The binder covers an exposed loop of its target, the beginning of the helix that follows, and a neighbouring hydrophobic patch. The target is an ArsR/SmtB family transcription factor from Pseudonocardiaceae, and the binder is a nanobody, numbered sequentially along its chain rather than by an antibody scheme.

Target: MRFLDVVHALSDPLRLGIVAALARTPDVPCGGFDLPVGKSASSRHFRILRESGVVRQWDEGTRRLNTLRKSECDRRFPGLLDLAILEGQPFRVDVTHHSAEASNYSR

Starting nanobody: DVQLVESGGGVVQPGGSLRLSCVASGYTVSSLNMGWYRQAPGKEREKVAHIDKDGDIDYADSAKGRFTISRDESKNTVYLQMNSLRPEDTAAYYCRAFLFALFITYWGQGTLVTVSS

Modelled complex:
């Protein structure tokens, strides 16, 4: 995890929005983000986040899940990811993976 | 303050064609990331086609080779040309605009496309 790679990854409103969304909801599949860009641009954003080390990806069945590497980021660059999460709040990225609690209450 | 008005939906037979239009107001379409989405009854809304402000175009796998997104800056309009229509293409079609400068998403009201005999 290199500082310049992390700064580059965080230097985009959509990537900040993804980071803020993952801070609220971990383990979201790539298809669970409703991004206002095409498929190619979407894949590029996730690749940049993964290659920087900000996001960890893994496969579960047919889905590729995403979560923040918060502990490592906090150790390597204290305060950086917290600031990015805070500054990412205005860049809302909708997540279609709904809370199980909301689904249960609809009955 | 972007408004989007879709038109061009209707009922067509399998193999037919339709051209959907999305007229934008409030901003120039060349300043917007524009897309077409659809939602069939009982299914999740899915992206069908996208054209970003720089002109880059992407299609869903279900649309490739049959659908064409384009824009006409002189009419401030984005089109979806749909050819070789199938019953599976039956859905409400929505235009989406994303204004990057303000980080705001706008949706149209939708237009219905029904493909049946």
């Amino acid at each position: 995890m290199r500082f310049l790679d992390v700064v580059h990854a965080l230097s985009d409103p959509l990537r900040l929005g993804i980071v803020a969304a993952l801070a609220r909801t971990p383990d979201v599949p790539c298809g669970g983000f409703d991004l206002p860009v095409g498929k190619s641009a979407s894949s590029r954003h996730f690749r940049i986040l993964r290659e920087s080390g900000v996001v960890r990806q893994w496969d579960e069945g047919t889905r590729r899940l995403n979560t923040l590497r918060k502990s490592e980021c906090d150790r390597r660059f204290p305060g950086l990811l917290d600031l990015a999460i805070l500054e990412g709040q205005p860049f809302r990225v909708d997540v279609t993976h709904h809370s199980a609690e909301a689904s249960n209450y609809s009955r | 303050d972007v408004q989007l008005v879709e038109s061009g939906g209707g009922v067509v037979q399998p193999g037919g064609s339709l051209r959907l239009s999305c007229v934008a107001s409030g901003y120039t379409v060349s300043s917007l990331n524009m897309g077409w989405y659809r939602q069939a009854p009982g299914k999740e809304r899915e992206k069908v086609a996208h054209i970003d402000k720089d002109g880059d175009i992407d299609y869903a796998d279900s649309a490739k080779g049959r659908f064409t997104i384009s824009r006409d800056e002189s009419k401030n309009t984005v089109y979806l040309q749909m050819n070789s229509l199938r019953p599976e293409d039956t859905a409400a079609y929505y235009c989406r605009a994303f204004l990057f400068a303000l980080f705001i998403t706008y949706w149209g009201q939708g237009t219905l496309v029904t493909v049946s005999s």

At the outset, residues from all three binder CDRs and the framework meet the target loop and helix from Asp34 to Lys39, while CDR3 also reaches the patch formed by target Pro13, Leu14, Phe91 and Arg92. Every structure and every effect on binding here is computed, not measured. Each step makes substitutions in the current lead, the best binder so far.

Which binds more tightly, the starting nanobody or its Arg96Lys variant?

Prediction: The starting nanobody. Its CDR3 Arg96 forms a salt bridge with target Asp34 and rests against Pro36, whereas the variant cannot be placed reliably. Lysine keeps the charge, so arginine's reach or its broad, flat tip may matter.

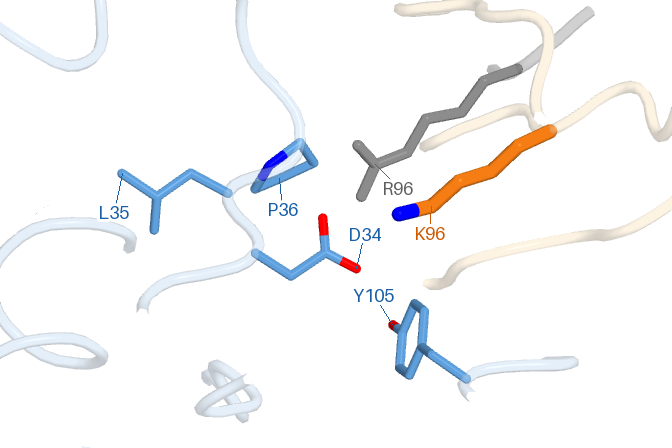
Arg96Lys near target Asp34, Leu35 and Pro36, with the old side chain gray, the new one orange and target residues blue. The close-ups each come from a single predicted structure, whose polar contacts are dashed; the text counts only contacts that most of the models share.

Does Phe103Trp leave binding unchanged?

Prediction: No, binding goes up, and this becomes the current lead. Like phenylalanine, the CDR3 tryptophan lies against target Pro13, Leu14 and Phe91, but it hydrogen-bonds to the backbone of Arg92 instead of packing against that residue. A larger ring with a hydrogen-bond donor seems to suit the patch, although binder Arg96 loses contact with target Pro36.

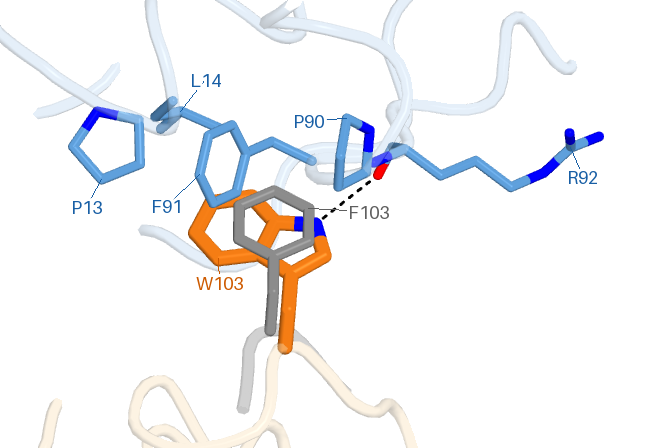
Phe103Trp beside target Pro13, Leu14, Phe91 and Arg92.

Do Asp58Trp, Arg96His and Phe98Leu together reduce affinity for the target?

Prediction: Yes, sharply, and no dependable pose emerges. In the current lead, CDR2 Asp58 lies against target Gly38 and Lys39 and hydrogen-bonds to the Lys39 backbone, Arg96 pairs with target Asp34, and CDR3 Phe98 covers target Pro36. Any of the substitutions could be responsible.

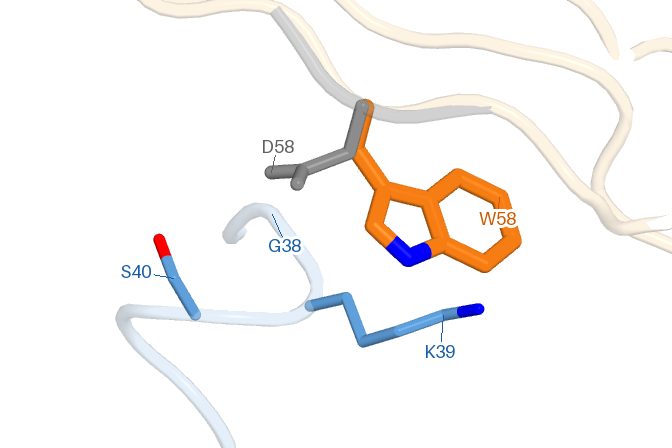
Asp58Trp near target Gly38, Lys39 and Ser40.

Which binds more tightly, the current lead or a variant with Phe100Gly, Ala101Arg and Thr105Phe in CDR3?

Prediction: The variant, so all three are carried forward. Binder positions 100 and 101 make little contact before or after, but Phe105 meets target Pro36, which threonine did not. Aromatic rings often stack well on proline.

The pose also shifts. Binder Asp54 gains a salt bridge with target Arg44, Asp56 meets target Ser40, and Arg96 hydrogen-bonds to the target Pro36 backbone. Binder Asn33 and Lys47 lose hydrogen bonds to the loop, and Asp61 loses its salt bridge with target Lys39. No single substitution can be credited.

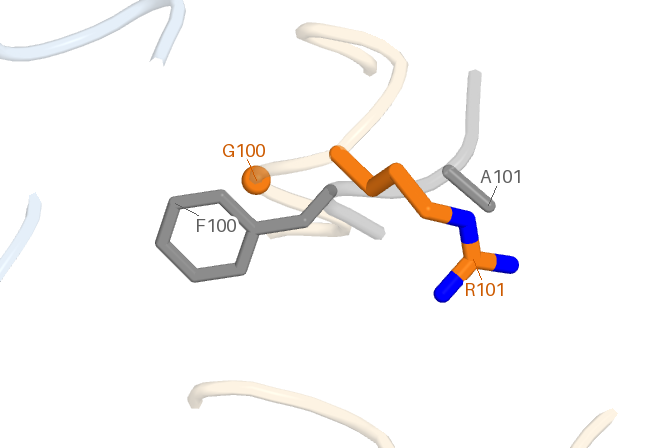
Phe100Gly and Ala101Arg, with no target residue near enough to draw.

Does Asn33Asp leave binding unchanged?

Prediction: Yes, essentially, and it is not kept. Either side chain at this CDR1 position only grazes target Val37, so the new charge has no evident partner. Binder Trp103 gains contact with target Arg92, to no clear benefit.

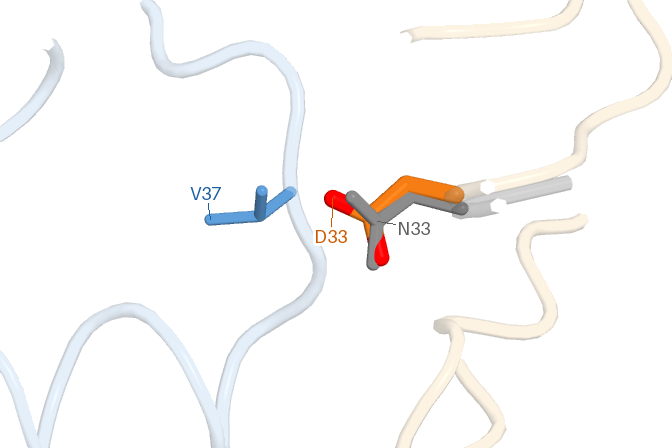
Asn33Asp beside target Val37.

Do Asp52Gly, Asp56Asn and Phe105Arg reduce affinity?

Prediction: Yes. In CDR2, Gly52 gives up a hydrogen bond to the target Gly38 backbone, and Asn56 only brushes target Ser40. Arg105 leaves target Pro36 for a salt bridge with Asp34 and backbone hydrogen bonds to Asp34 and Arg92, but sits close to the positive charge of Arg92. The pose shifts and binder Asp54 parts from target Arg44. The new polar contacts apparently do not repay the losses.

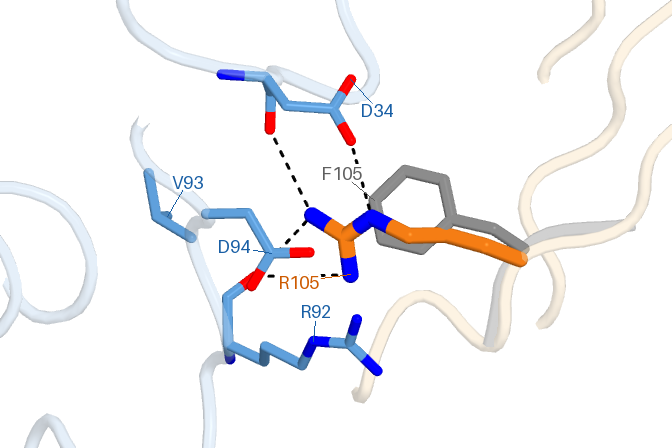
Phe105Arg near target Asp34, Arg92 and Asp94.

Compare Arg101Pro with the current lead: which binds more tightly?

Prediction: The current lead, by far. Arg101 only skims target Pro13, and proline makes no lasting contact. Yet binder Asp54 loses target Arg44, and Trp103 loses a contact with target Pro36. Proline's restricted backbone may distort CDR3, with effects across the interface.

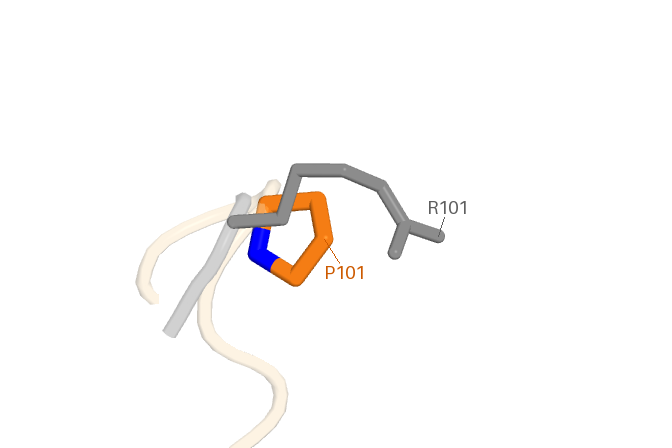
Arg101Pro, with no target residue close enough to show.

Does Asp52Met leave binding unchanged?

Prediction: No, binding drops steeply. Methionine rests on target Val37 but cannot replace aspartate's hydrogen bond to the Gly38 backbone, and the salt bridge from binder Asp54 to target Arg44 disappears. Since glycine also lost this hydrogen bond, a short polar side chain probably fits best here.

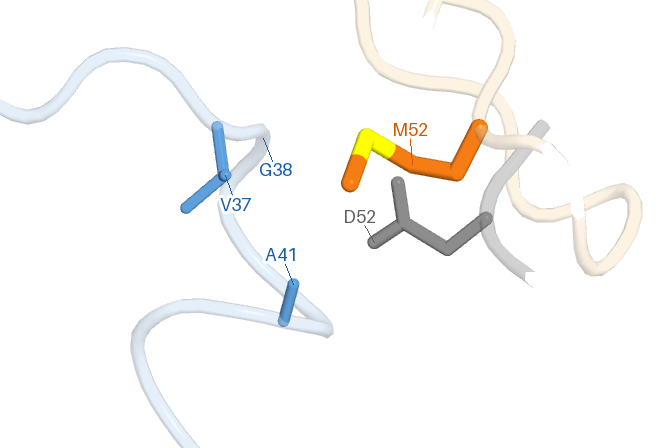
Asp52Met beside target Val37, Gly38 and Ala41.

Do Asp54Ser, Asp58Ile and Trp103Tyr reduce affinity?

Prediction: Yes, greatly, leaving no trustworthy pose. The substitutions remove the acid facing target Arg44, the hydrogen-bond partner of the Lys39 backbone, and the large ring on the hydrophobic patch. Their individual costs cannot be separated.

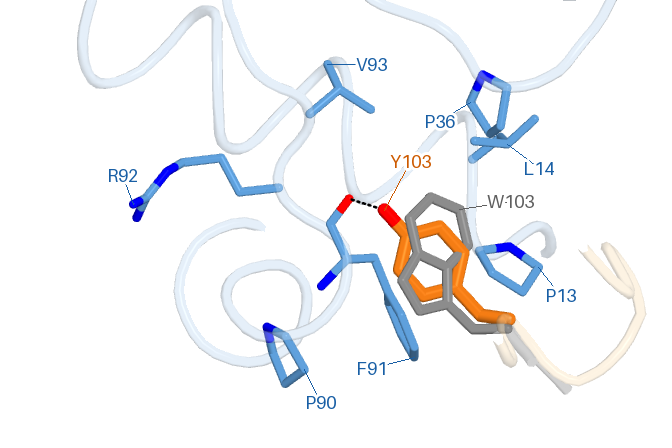
Trp103Tyr near target Pro13, Leu14, Pro36 and Phe91.

Which binds more tightly, the current lead or a variant with Arg96Trp, Phe98Leu and Phe105Leu?

Prediction: The current lead, by a wide margin, and the variant's placement is uncertain. All three original residues engage target Pro36, Arg96 through a backbone hydrogen bond and the phenylalanines through packing. Leucines may cover the proline less well, or tryptophan may crowd it.

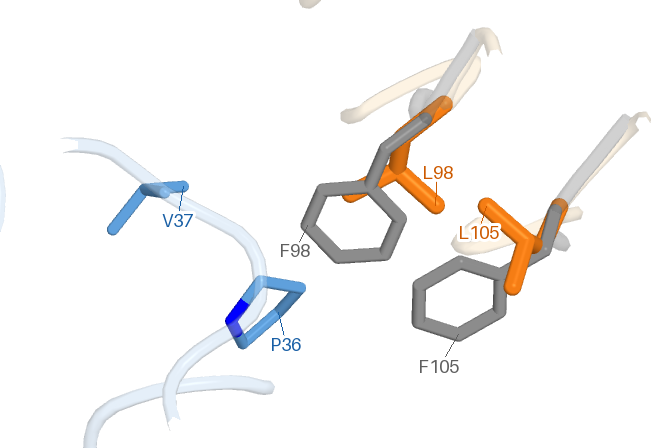
Phe105Leu and Phe98Leu near target Pro36 and Val37.

Do Thr28Ser, Asp58Glu and Trp103Phe leave binding unchanged?

Prediction: Yes, roughly, so the current lead stays. CDR1 position 28 has no steady contact either way. Glu58 preserves aspartate's contacts with target Gly38 and Lys39, and Phe103 still covers the patch, touching target Arg92 instead of Pro36. Binder Asp56 and Arg96 lose their contacts, but these conservative changes appear tolerable together.

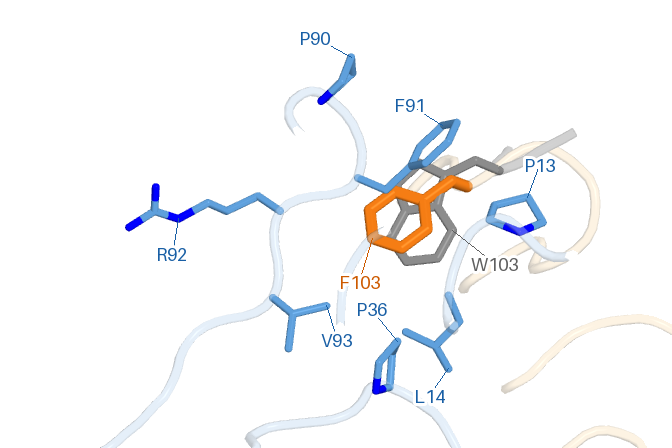
Trp103Phe beside target Pro13, Leu14, Phe91 and Arg92.

Do Asp56Phe, Asp58Tyr and Trp103Val reduce affinity?

Prediction: Yes, severely, and no convincing complex forms. Bulky rings replace the small acids beside target Gly38, Lys39 and Ser40, while valine offers the hydrophobic patch much less surface than tryptophan. Either mismatch could explain the loss.

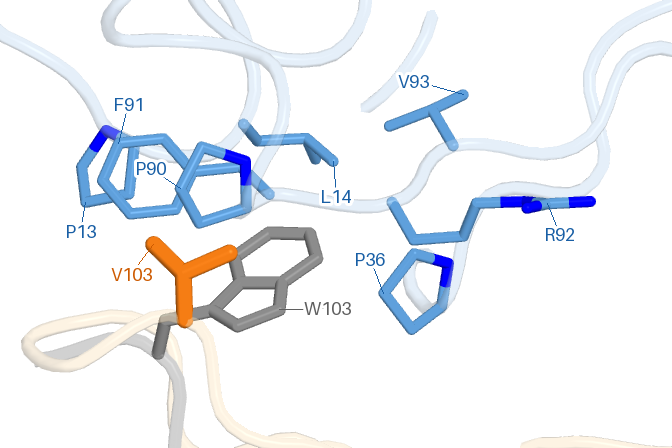
Trp103Val near target Pro13, Leu14, Pro36 and Phe91.

Which binds more tightly, the current lead or a variant with Arg101Ser, Trp103Phe and Phe105Thr?

Prediction: The current lead, by a long way, with no reliable pose for the variant. Phe103 was tolerated in another combination, so suspicion falls more on removing the Phe105 ring from target Pro36, on replacing the lightly contacting Arg101, or on their joint effect.

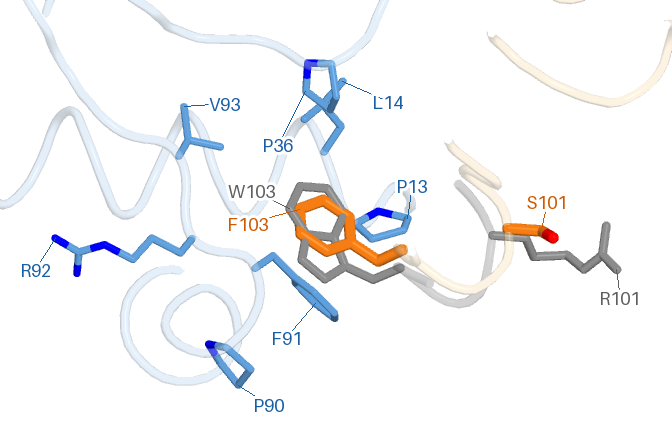
Trp103Phe and Arg101Ser, with target Pro13, Leu14, Phe91 and Arg92.

Do His50Arg, Asp52Asn and Asp58Asn leave binding unchanged?

Prediction: No, binding falls heavily and the pose becomes uncertain. In the current lead, these CDR2 residues hydrogen-bond to the backbone of target Gly38 and Lys39, and His50 also lies against Val37. Adding a long arginine and removing two acids may spoil the fit or the charge balance near target Lys39 and Arg44.

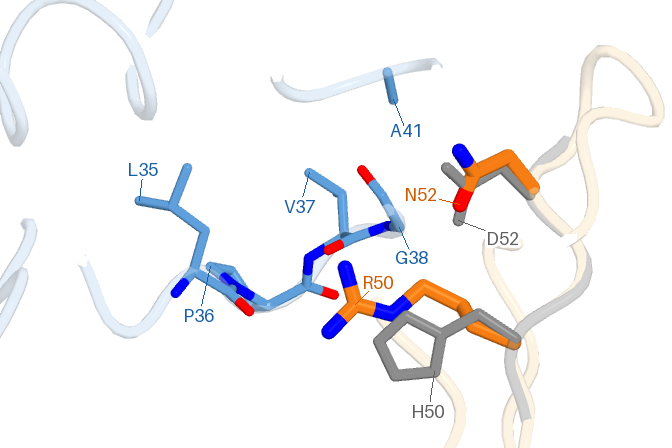
His50Arg and Asp52Asn near target Val37, Gly38 and Ala41.

Do Asn33Asp, Ile57Thr and Ile104Gln reduce affinity?

Prediction: No, they raise it, and the variant becomes the current lead. Asp33 now sits against target Val37, while position 57 in CDR2 and position 104 in CDR3 make no steady contact before or after. Asn33Asp alone was neutral, so the contacts do not readily explain the gain. Replacing the isoleucines with polar residues may help indirectly.

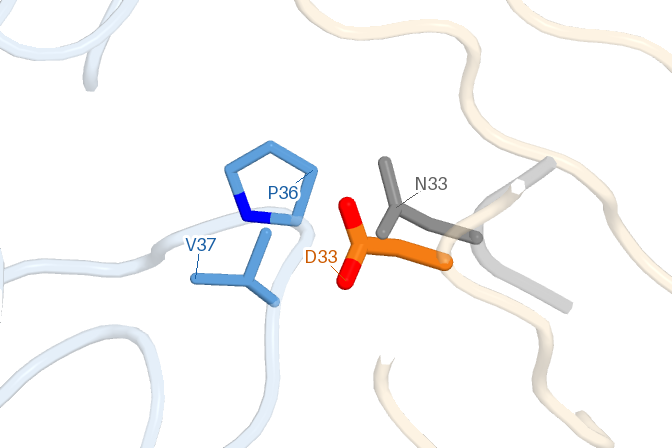
Asn33Asp next to target Pro36 and Val37.

Which binds more tightly, the current lead or a variant with Asp56Val, Asp58Tyr and Phe98Ile?

Prediction: The current lead, by a large margin, and the variant finds no convincing position. Asp56 now hydrogen-bonds to target Ser40, which a valine side chain cannot do. Tyrosine replaces the compact acid at target Lys39, and isoleucine removes a ring from Pro36 and Val37. Each could contribute.

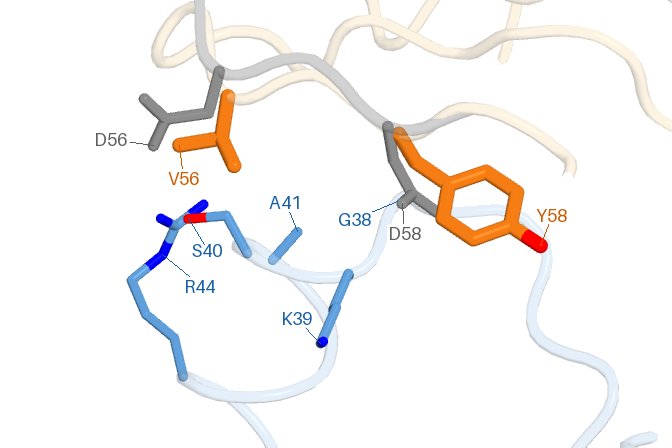
Asp58Tyr and Asp56Val near target Gly38, Lys39, Ser40 and Arg44.

Do Asp56Gln, Phe98Tyr and Phe105Val leave binding unchanged?

Prediction: No, binding goes down greatly. Tyr98 still covers target Pro36 and Val37, but Gln56 loses the hydrogen bond to target Ser40 and Val105 no longer reaches Pro36. Binder Asp54 also releases target Arg44. Binder Tyr37 and Arg96 gain polar contacts with target Asp34, apparently without compensating.

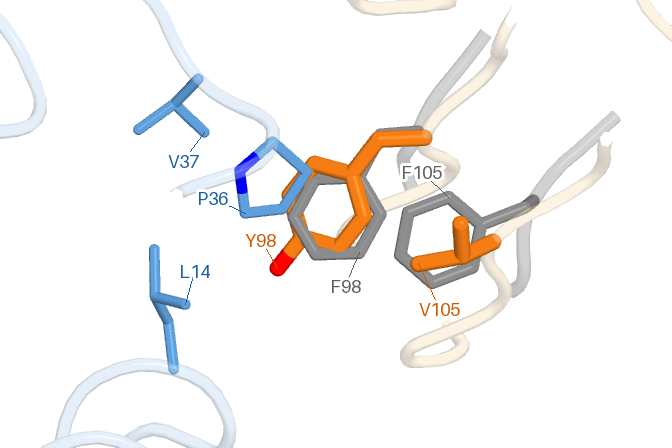
Phe98Tyr and Phe105Val near target Leu14, Pro36 and Val37.

Does Asp54Glu reduce affinity?

Prediction: No, it leaves it about the same, and the current lead stays. The longer CDR2 acid loses the salt bridge with target Arg44 and makes no lasting contact. That bridge therefore seems dispensable, at least while the negative charge remains, and its loss in earlier steps may have been a symptom rather than a cause.

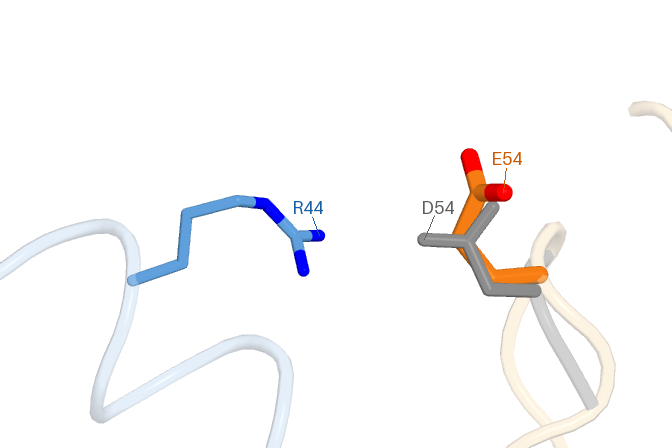
Asp54Glu beside target Arg44.

The best design overall carries Asn33Asp, Ile57Thr, Phe100Gly, Ala101Arg, Phe103Trp, Ile104Gln and Thr105Phe. It is predicted to bind far better than the starting nanobody, with a confidently modelled interface.

Final nanobody: DVQLVESGGGVVQPGGSLRLSCVASGYTVSSLDMGWYRQAPGKEREKVAHIDKDGDTDYADSAKGRFTISRDESKNTVYLQMNSLRPEDTAAYYCRAFLGRLWQFYWGQGTLVTVSS

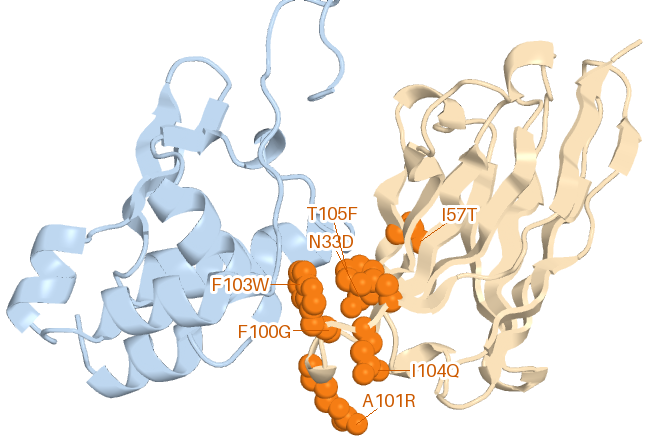
The final complex, with the target pale blue, the binder pale orange and side chains that differ from the start as orange spheres.

The predictions favor a binder that meets this target's hydrophobic surfaces with rings. Position 103 suits a large aromatic, preferably tryptophan, against target Pro13, Leu14, Phe91 and Arg92. Phe98 and Phe105 cover target Pro36, with Arg96 hydrogen-bonding to its backbone and Asp33 resting on the neighbouring Val37.

Along target Gly38 to Ser40, they favor compact polar side chains: His50 and acids at 52, 56 and 58, where 58 also appears to accept glutamate. Salt bridges to target Asp34 or Arg44 look less important.

They argue against lysine at binder position 96, proline at 101 and methionine at 52. They also discourage hydrophobic replacements at 56 and 58 and the removal of rings at 98, 103 and 105, though that evidence comes only from combined substitutions.